User: The target is a HEPN domain-containing protein from Bacillota.

Target sequence: MGVENLLQKSEDNFKTASWAERNNLYDAAVSRYYYSLYEKIIYISKKKGFYTKPPSGQDSHVFTINEFTNNLLSSLPPQEVAKLSPMFKLKRLRVDADYNEDRIDNKNEFNLAFKFYFNSINEVLDKLV

Starting minibinder: QLFNLRGIAKIVRLLEKLQSDDDDDEEELIEEAIEEAEDDDDDKDLAEEYEHLRMPIKRAKKQGKKRKKQFVKYALQIYEKQFDLQAKYKKELQ

A model of the two together, with the target as the first chain:
């Protein structure tokens, strides 16, 4: 099944991110953790039947994440949907991790700025897989 | 360096306004915040975060005022907790 390949890619990115984190490679960890979430969002959207192809001329990440969140409000308590609110902060941190000249070299900053949000979002997504 | 306390504080301020809003003007408050963020080069990413909040709030409101208030309350708790944790850590480094 093609859609099950997305879930496998998400799991592969998670394992890669976990390895990078353990080796203090926080830029790589941020990037791979973010994509593990993004791929899982697409997978859940397709599996639940509300995936919409992003329109031309729009940021595909922004469109896809917004559609996902909006569709979940009809099937989850607001408390759980609210946990997805920081997703665009993670998107911004991923852009910085990939392209900013400064490296993320502090574990505590990685944990507080990225991993805290990641764990909360991933917990919600894993319930929906 | 990863901390964006200014951006988190602005999100908290918007959510506080929405939590205490008696006028049912959430769309106008969010739209004003988006326009201000788009006019400031330092805040363009913030506009995306506000937009991410707009549609869940609108949809929750259609389901009832209680659901909208719950969404705003829980979103506010998430950002307030993160602001407090990052501010405390930054202060302890000094």
């Amino acid at each position: 099944m093609g859609v099950e390949n997305l879930l496998q890619k998400s799991e592969d990115n998670f394992k890669t991110a976990s390895w990078a984190e353990r080796n203090n490679l926080y830029d790589a960890a941020v990037s791979r953790y973010y994509y593990s979430l993004y791929e899982k969002i697409i997978y859940i959207s397709k599996k639940k039947g509300f995936y919409t192809k992003p329109p031309s001329g729009q940021d595909s990440h922004v469109f896809t994440i917004n559609e996902f969140t909006n569709n979940l409000l009809s099937s989850l308590p607001p408390q759980e949907v609210a946990k997805l609110s920081p997703m665009f902060k993670l998107k911004r941190l991923r852009v910085d991790a990939d392209y900013n000249e400064d490296r993320i070299d502090n574990k505590n900053e990685f944990n507080l700025a990225f991993k805290f949000y990641f764990n909360s979002i991933n917990e919600v997504l894993d319930k929906l897989v | 360096q990863l901390f964006n306390l200014r951006g988190i504080a602005k999100i908290v301020r918007l959510l506080e306004k929405l939590q205490s809003d008696d006028d049912d003007d959430e769309e106008e408050l969010i739209e004003e915040a988006i326009e201000e963020a788009e006019d400031d080069d330092d805040d363009k990413d913030l506009a995306e975060e506000y937009e991410h909040l707009r549609m869940p709030i609108k949809r929750a409101k259609k389901q009832g005022k209680k659901r909208k208030k719950q969404f705003v309350k829980y979103a506010l708790q998430i950002y307030e907790k993160q602001f407090d944790l990052q501010a405390k850590y930054k202060k302890e480094l000094q």

Model: Every structure and outcome here comes from computational prediction, not measurement.

User: Would you expect I11W+E48V+A60M+Q63T to loosen this binder's hold on the target?

Model: No, the predicted hold is about unchanged, so the starting design remains the incumbent, the best so far. E48V gives up a salt bridge to target K91, while A60M gains contact with target V81. These may offset each other. Binder positions 11 and 63 stay peripheral.

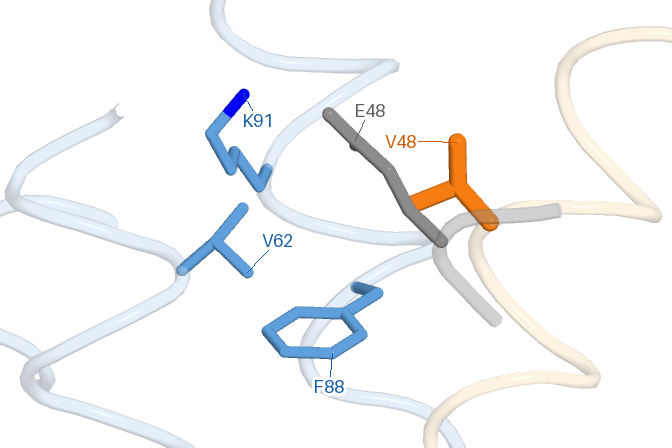
E48V beside target V62, F88 and K91, with the old side chain gray, the new one orange and target residues blue. Here and below, any dashes link polar atoms that lie close in one sampled model; some don't hold up in repeat predictions, and the text doesn't count them.

User: Evaluate how I8L+P56D+Q63F+K81F compares with the incumbent.

Model: It probably underperforms by a wide margin, with no reliable binding arrangement predicted. Binder P56 originally rests against target T69, and binder K81 against target F116. Burying aspartate's charge at position 56 could be costly, but no replacement is isolated.

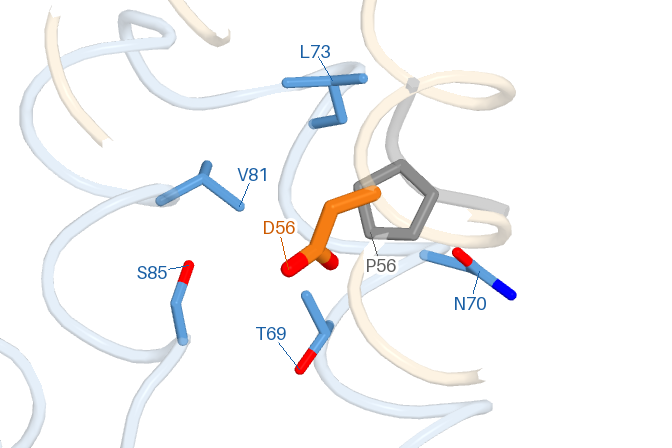
P56D overlaid on the earlier design's pose, near target T69, L73 and V81.

User: Is the L2I+I8L+E49K+Y89N variant a stronger binder than the incumbent?

Model: No, it is predicted to be far weaker, and its placement is uncertain. E49K reverses the charge paired with target K89, Y89N removes a ring lying against target L112, and L2I reshapes a side chain touching target I104. Any could contribute.

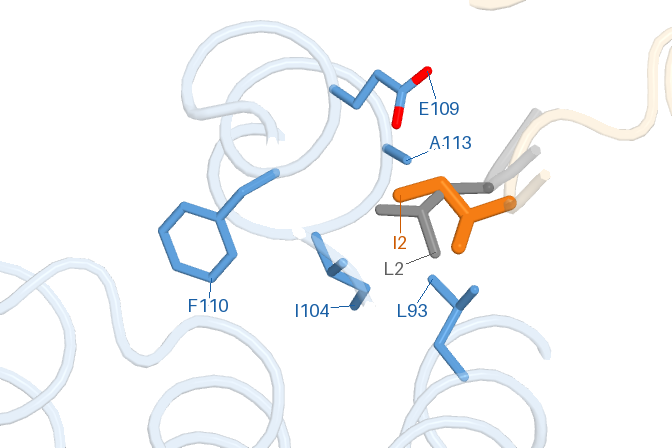
L2I near target I104, E109 and A113.

User: Would swapping the incumbent for E48R+E51D+I78M+Q86E improve our hit?

Model: No, it is a large predicted setback. E48R puts a positive charge where the binder pairs with target K91, and I78M alters the residue meeting target A82 and K83. Repulsion is plausible, but the modelled complex is too uncertain to show it.

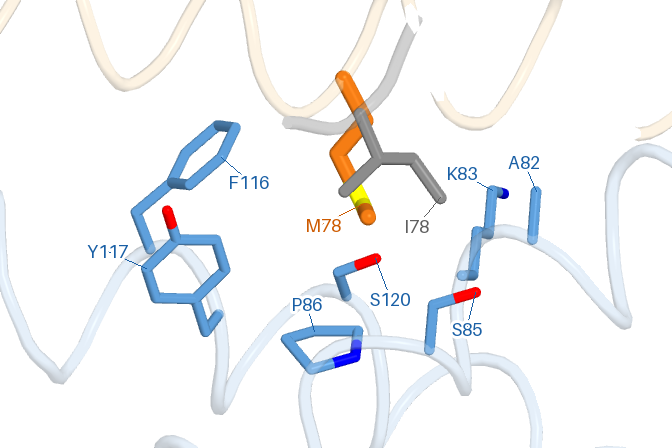
I78M among target A82, K83, P86 and F116.

User: G7Q: good idea or bad idea for binding?

Model: Bad idea; predicted binding drops sharply. Neither residue makes lasting contact with the target, yet binder D45 loses its salt bridge to target R92, and binder M55 leaves target N70. The effect appears indirect: perhaps glutamine crowds the binder's own helices.

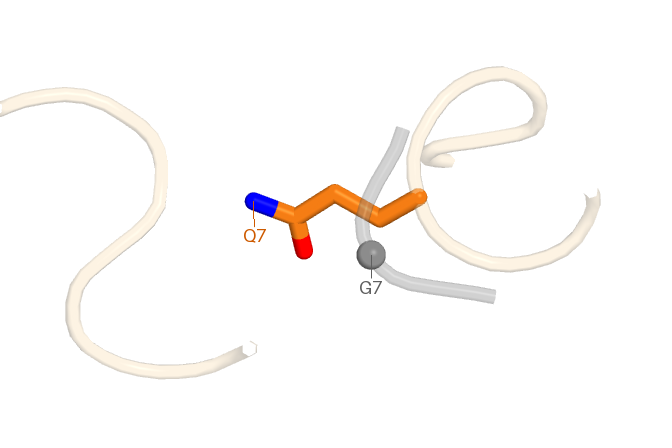
G7Q, with no target residue close enough to draw.

User: Is binding gained or reduced with M55N?

Model: Neither; computed binding is essentially unchanged. Asparagine touches target N70 as methionine does, suggesting that this polar neighbour does not require a long hydrophobic partner. The incumbent keeps M55.

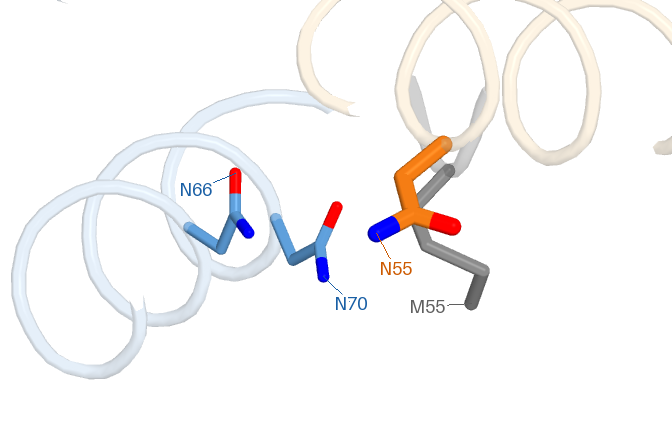
M55N beside target N66 and N70.

User: Would you expect Q1I+E48V+I78L+Y89R to loosen the hold?

Model: Yes, the predicted hold loosens greatly. E48V loses the salt bridge to target K91, and Y89R the hydrogen bond to target N106. Q1I adds contacts, and I78L shifts from target A82 and K83 to P86. The polar losses may outweigh the gains, although E48V also appears in an earlier neutral variant.

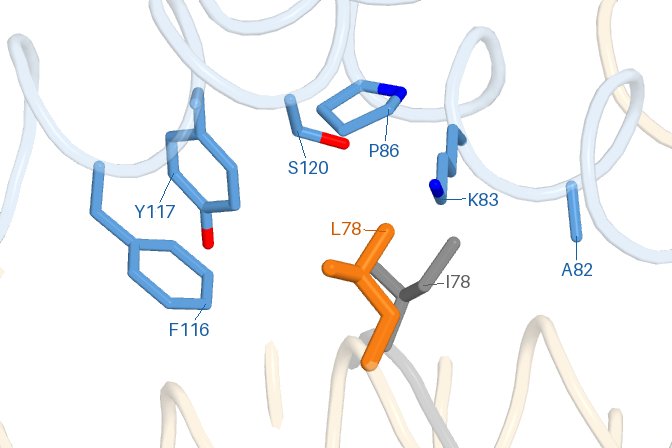
I78L with target A82, K83 and P86.

User: Evaluate E48R+E49Q+M55F+R59Y against the incumbent.

Model: It probably underperforms, according to the prediction. Both new rings reach target L73, but the salt bridges to target K91 and K89 disappear, as does binder R59's hydrogen bond to the backbone of target N70. A new bond from binder Q49 to the backbone of target S85 apparently cannot compensate.

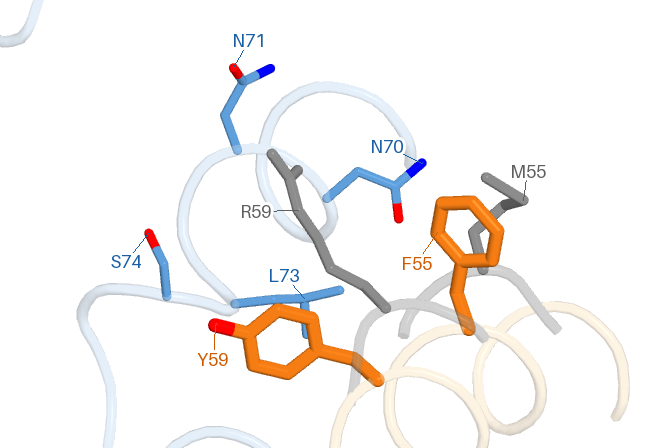
R59Y and M55F near target N70, L73 and S74.

User: Is L2M+F3V+D45E+Y74W a stronger binder than the incumbent?

Model: No, it is modelled as far weaker. L2M extends to target L93 and F110, whereas F3V lets go of target L112 and A113. The other two replacements keep their partners. Losing the phenylalanine may matter, but the contacts do not explain so large a drop.

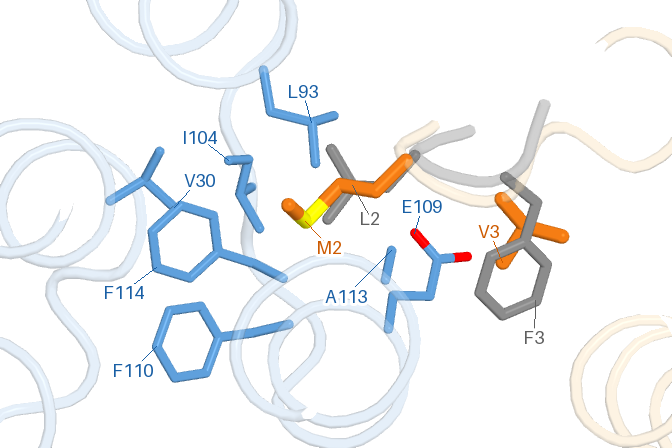
L2M and F3V among target L93, E109, F110 and A113.

User: Would swapping in L2F+I8F+R67G+I78Y improve our hit?

Model: No, it is a major predicted setback, with no dependable placement on the target. R67G removes a side chain that hydrogen-bonds to the backbone of target L73 and L76. Glycine might also destabilize its helix, and the three added rings might crowd their surroundings.

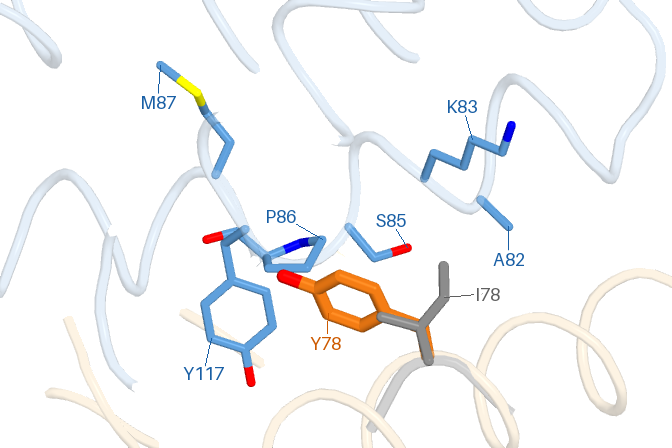
I78Y overlaid on the earlier design's pose, near target A82, K83 and P86.

User: E49R+H52F+R67Y+Y74S: good idea or bad idea?

Model: Good idea; predicted affinity rises, and this variant becomes the incumbent. H52F trades hydrogen bonds to target N66 and L84 for nonpolar contact with target V81 and L84, while still meeting target T69, S85 and F88. That largely hydrophobic patch plausibly suits phenylalanine.

E49R reaches target F88, despite turning a salt bridge with target K89 into a like-charge encounter. R67Y loses its hydrogen bonds but keeps target P78, and Y74S keeps target Q79. The gain belongs to the four together.

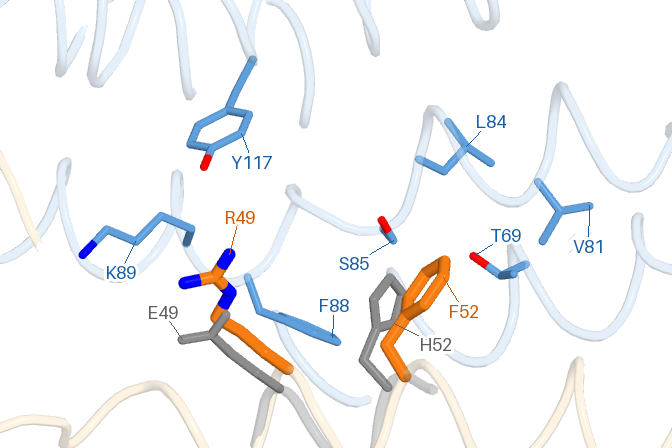
H52F and E49R among target V81, L84, F88 and K89.

User: Is binding gained or reduced with F52T?

Model: Greatly reduced, in the prediction. Threonine retains only target F88 from the patch the ring covers, and polar contacts restored elsewhere do not rescue it. This suggests that position 52 needs bulk, though it does not prove H52F alone causes the preceding gain.

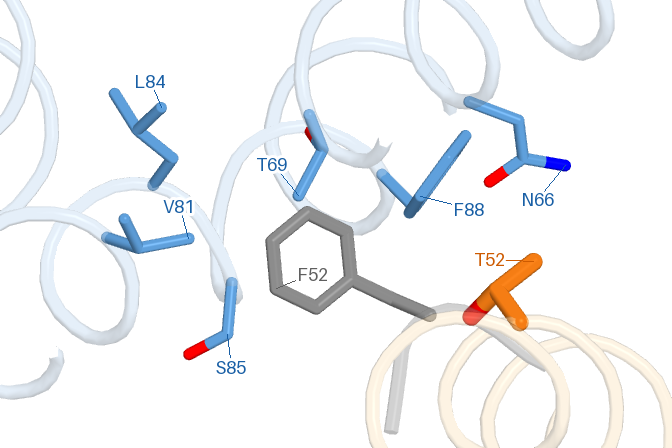
F52T near target T69, V81, L84 and F88.

User: Would you expect M55N to loosen this incumbent's hold?

Model: No, the predicted hold is again about the same. Either side chain lies against target N70, so the replacement seems tolerated in both backgrounds. It is not carried forward.

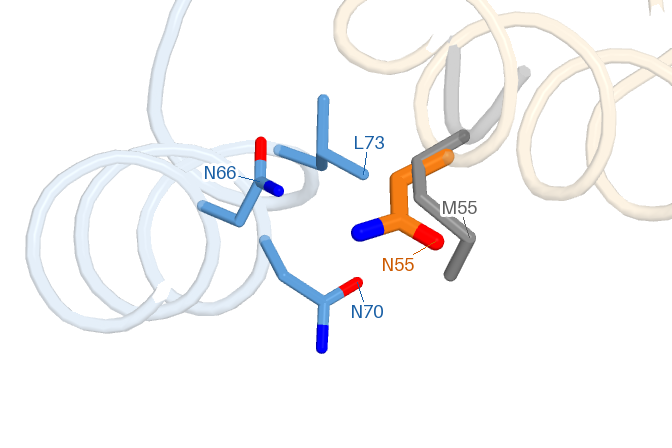
M55N with target N66, N70 and L73.

User: Evaluate I78L alone against the incumbent.

Model: It probably outperforms it in modelled binding, and becomes the new incumbent. Isoleucine touches target A82 and K83, whereas leucine settles against target P86 and F116. Branching farther from the backbone may fit that nonpolar surface better. The earlier losing variant containing I78L therefore likely suffers from its other replacements or its different background.

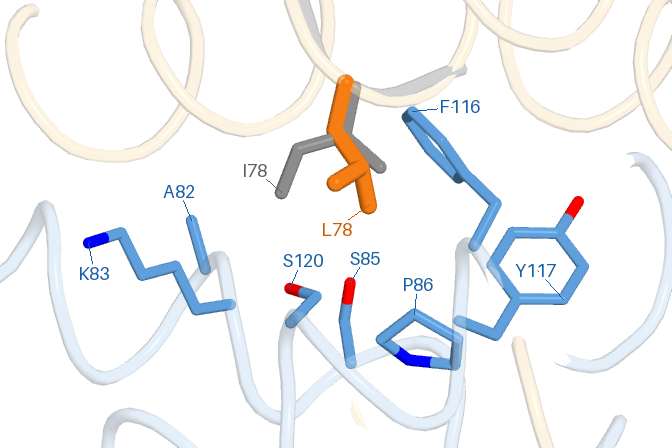
I78L among target A82, K83, P86 and F116.

User: Is F3L+K44P+F71Y+L78F a stronger binder than the incumbent?

Model: No, it is predicted to be weaker. L78F adds target Y117 and S120, F71Y adds target P78, and K44P leans more on target R92. However, F3L loses target L112 and A113, as F3V does. That repeated loss is suggestive, but neither variant isolates it.

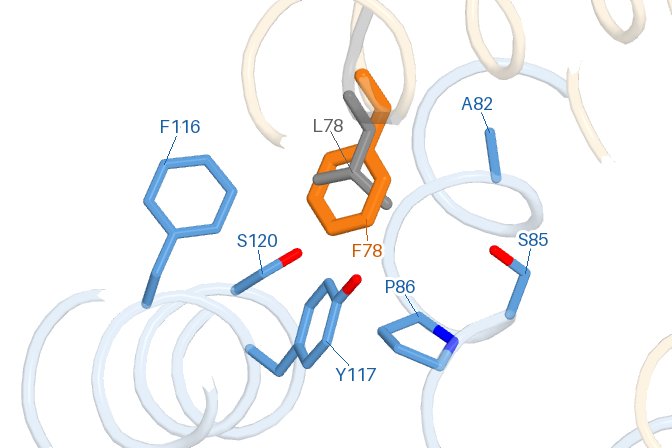
L78F near target P86, F116, Y117 and S120.

User: Would swapping the incumbent for Y79F improve our hit?

Model: No, it is a predicted setback. The ring still meets target S85 and Y117 and adds P86, but the hydrogen bonds to the side chain and backbone of target S85 vanish. Tyrosine's hydroxyl seems to supply something that packing cannot replace.

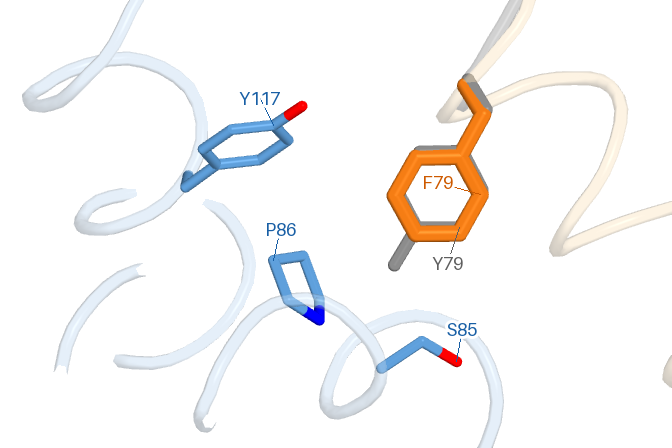
Y79F beside target S85, P86 and Y117.

User: Which design is best overall, and what does this target want?

Model: The best carries E49R+H52F+R67Y+Y74S+I78L. It is predicted to bind far better than the start, with a confidently modelled interface.

Final sequence: QLFNLRGIAKIVRLLEKLQSDDDDDEEELIEEAIEEAEDDDDDKDLAERYEFLRMPIKRAKKQGKKYKKQFVKSALQLYEKQFDLQAKYKKELQ

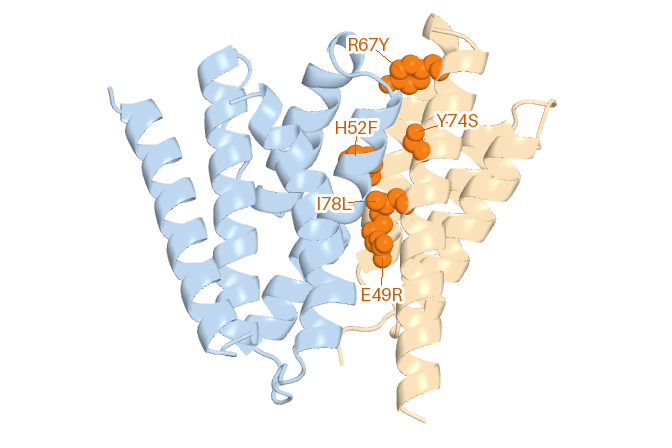
The whole final complex, target pale blue and binder pale orange, with side chains that differ from the start as orange spheres.

The predictions most clearly favor three binder residues, each supported by a single replacement: phenylalanine at 52 to cover target V81, L84 and F88; leucine at 78 against target P86 and F116; and tyrosine at 79 to hydrogen-bond with target S85.

Combined replacements give weaker support for keeping binder F3 on target L112 and A113, binder Y89 bonded to target N106, and binder E48 opposite target K91. Binder R49, Y67 and S74 are carried along without individual evidence, while position 55 accepts methionine or asparagine.

The predictions argue against shrinking binder F52 to threonine, removing the hydroxyl of binder Y79, or enlarging binder G7 to glutamine, even though it lies off the interface. They favor well-fitted hydrophobic side chains with selected hydrogen bonds over simply adding bulk or contacts.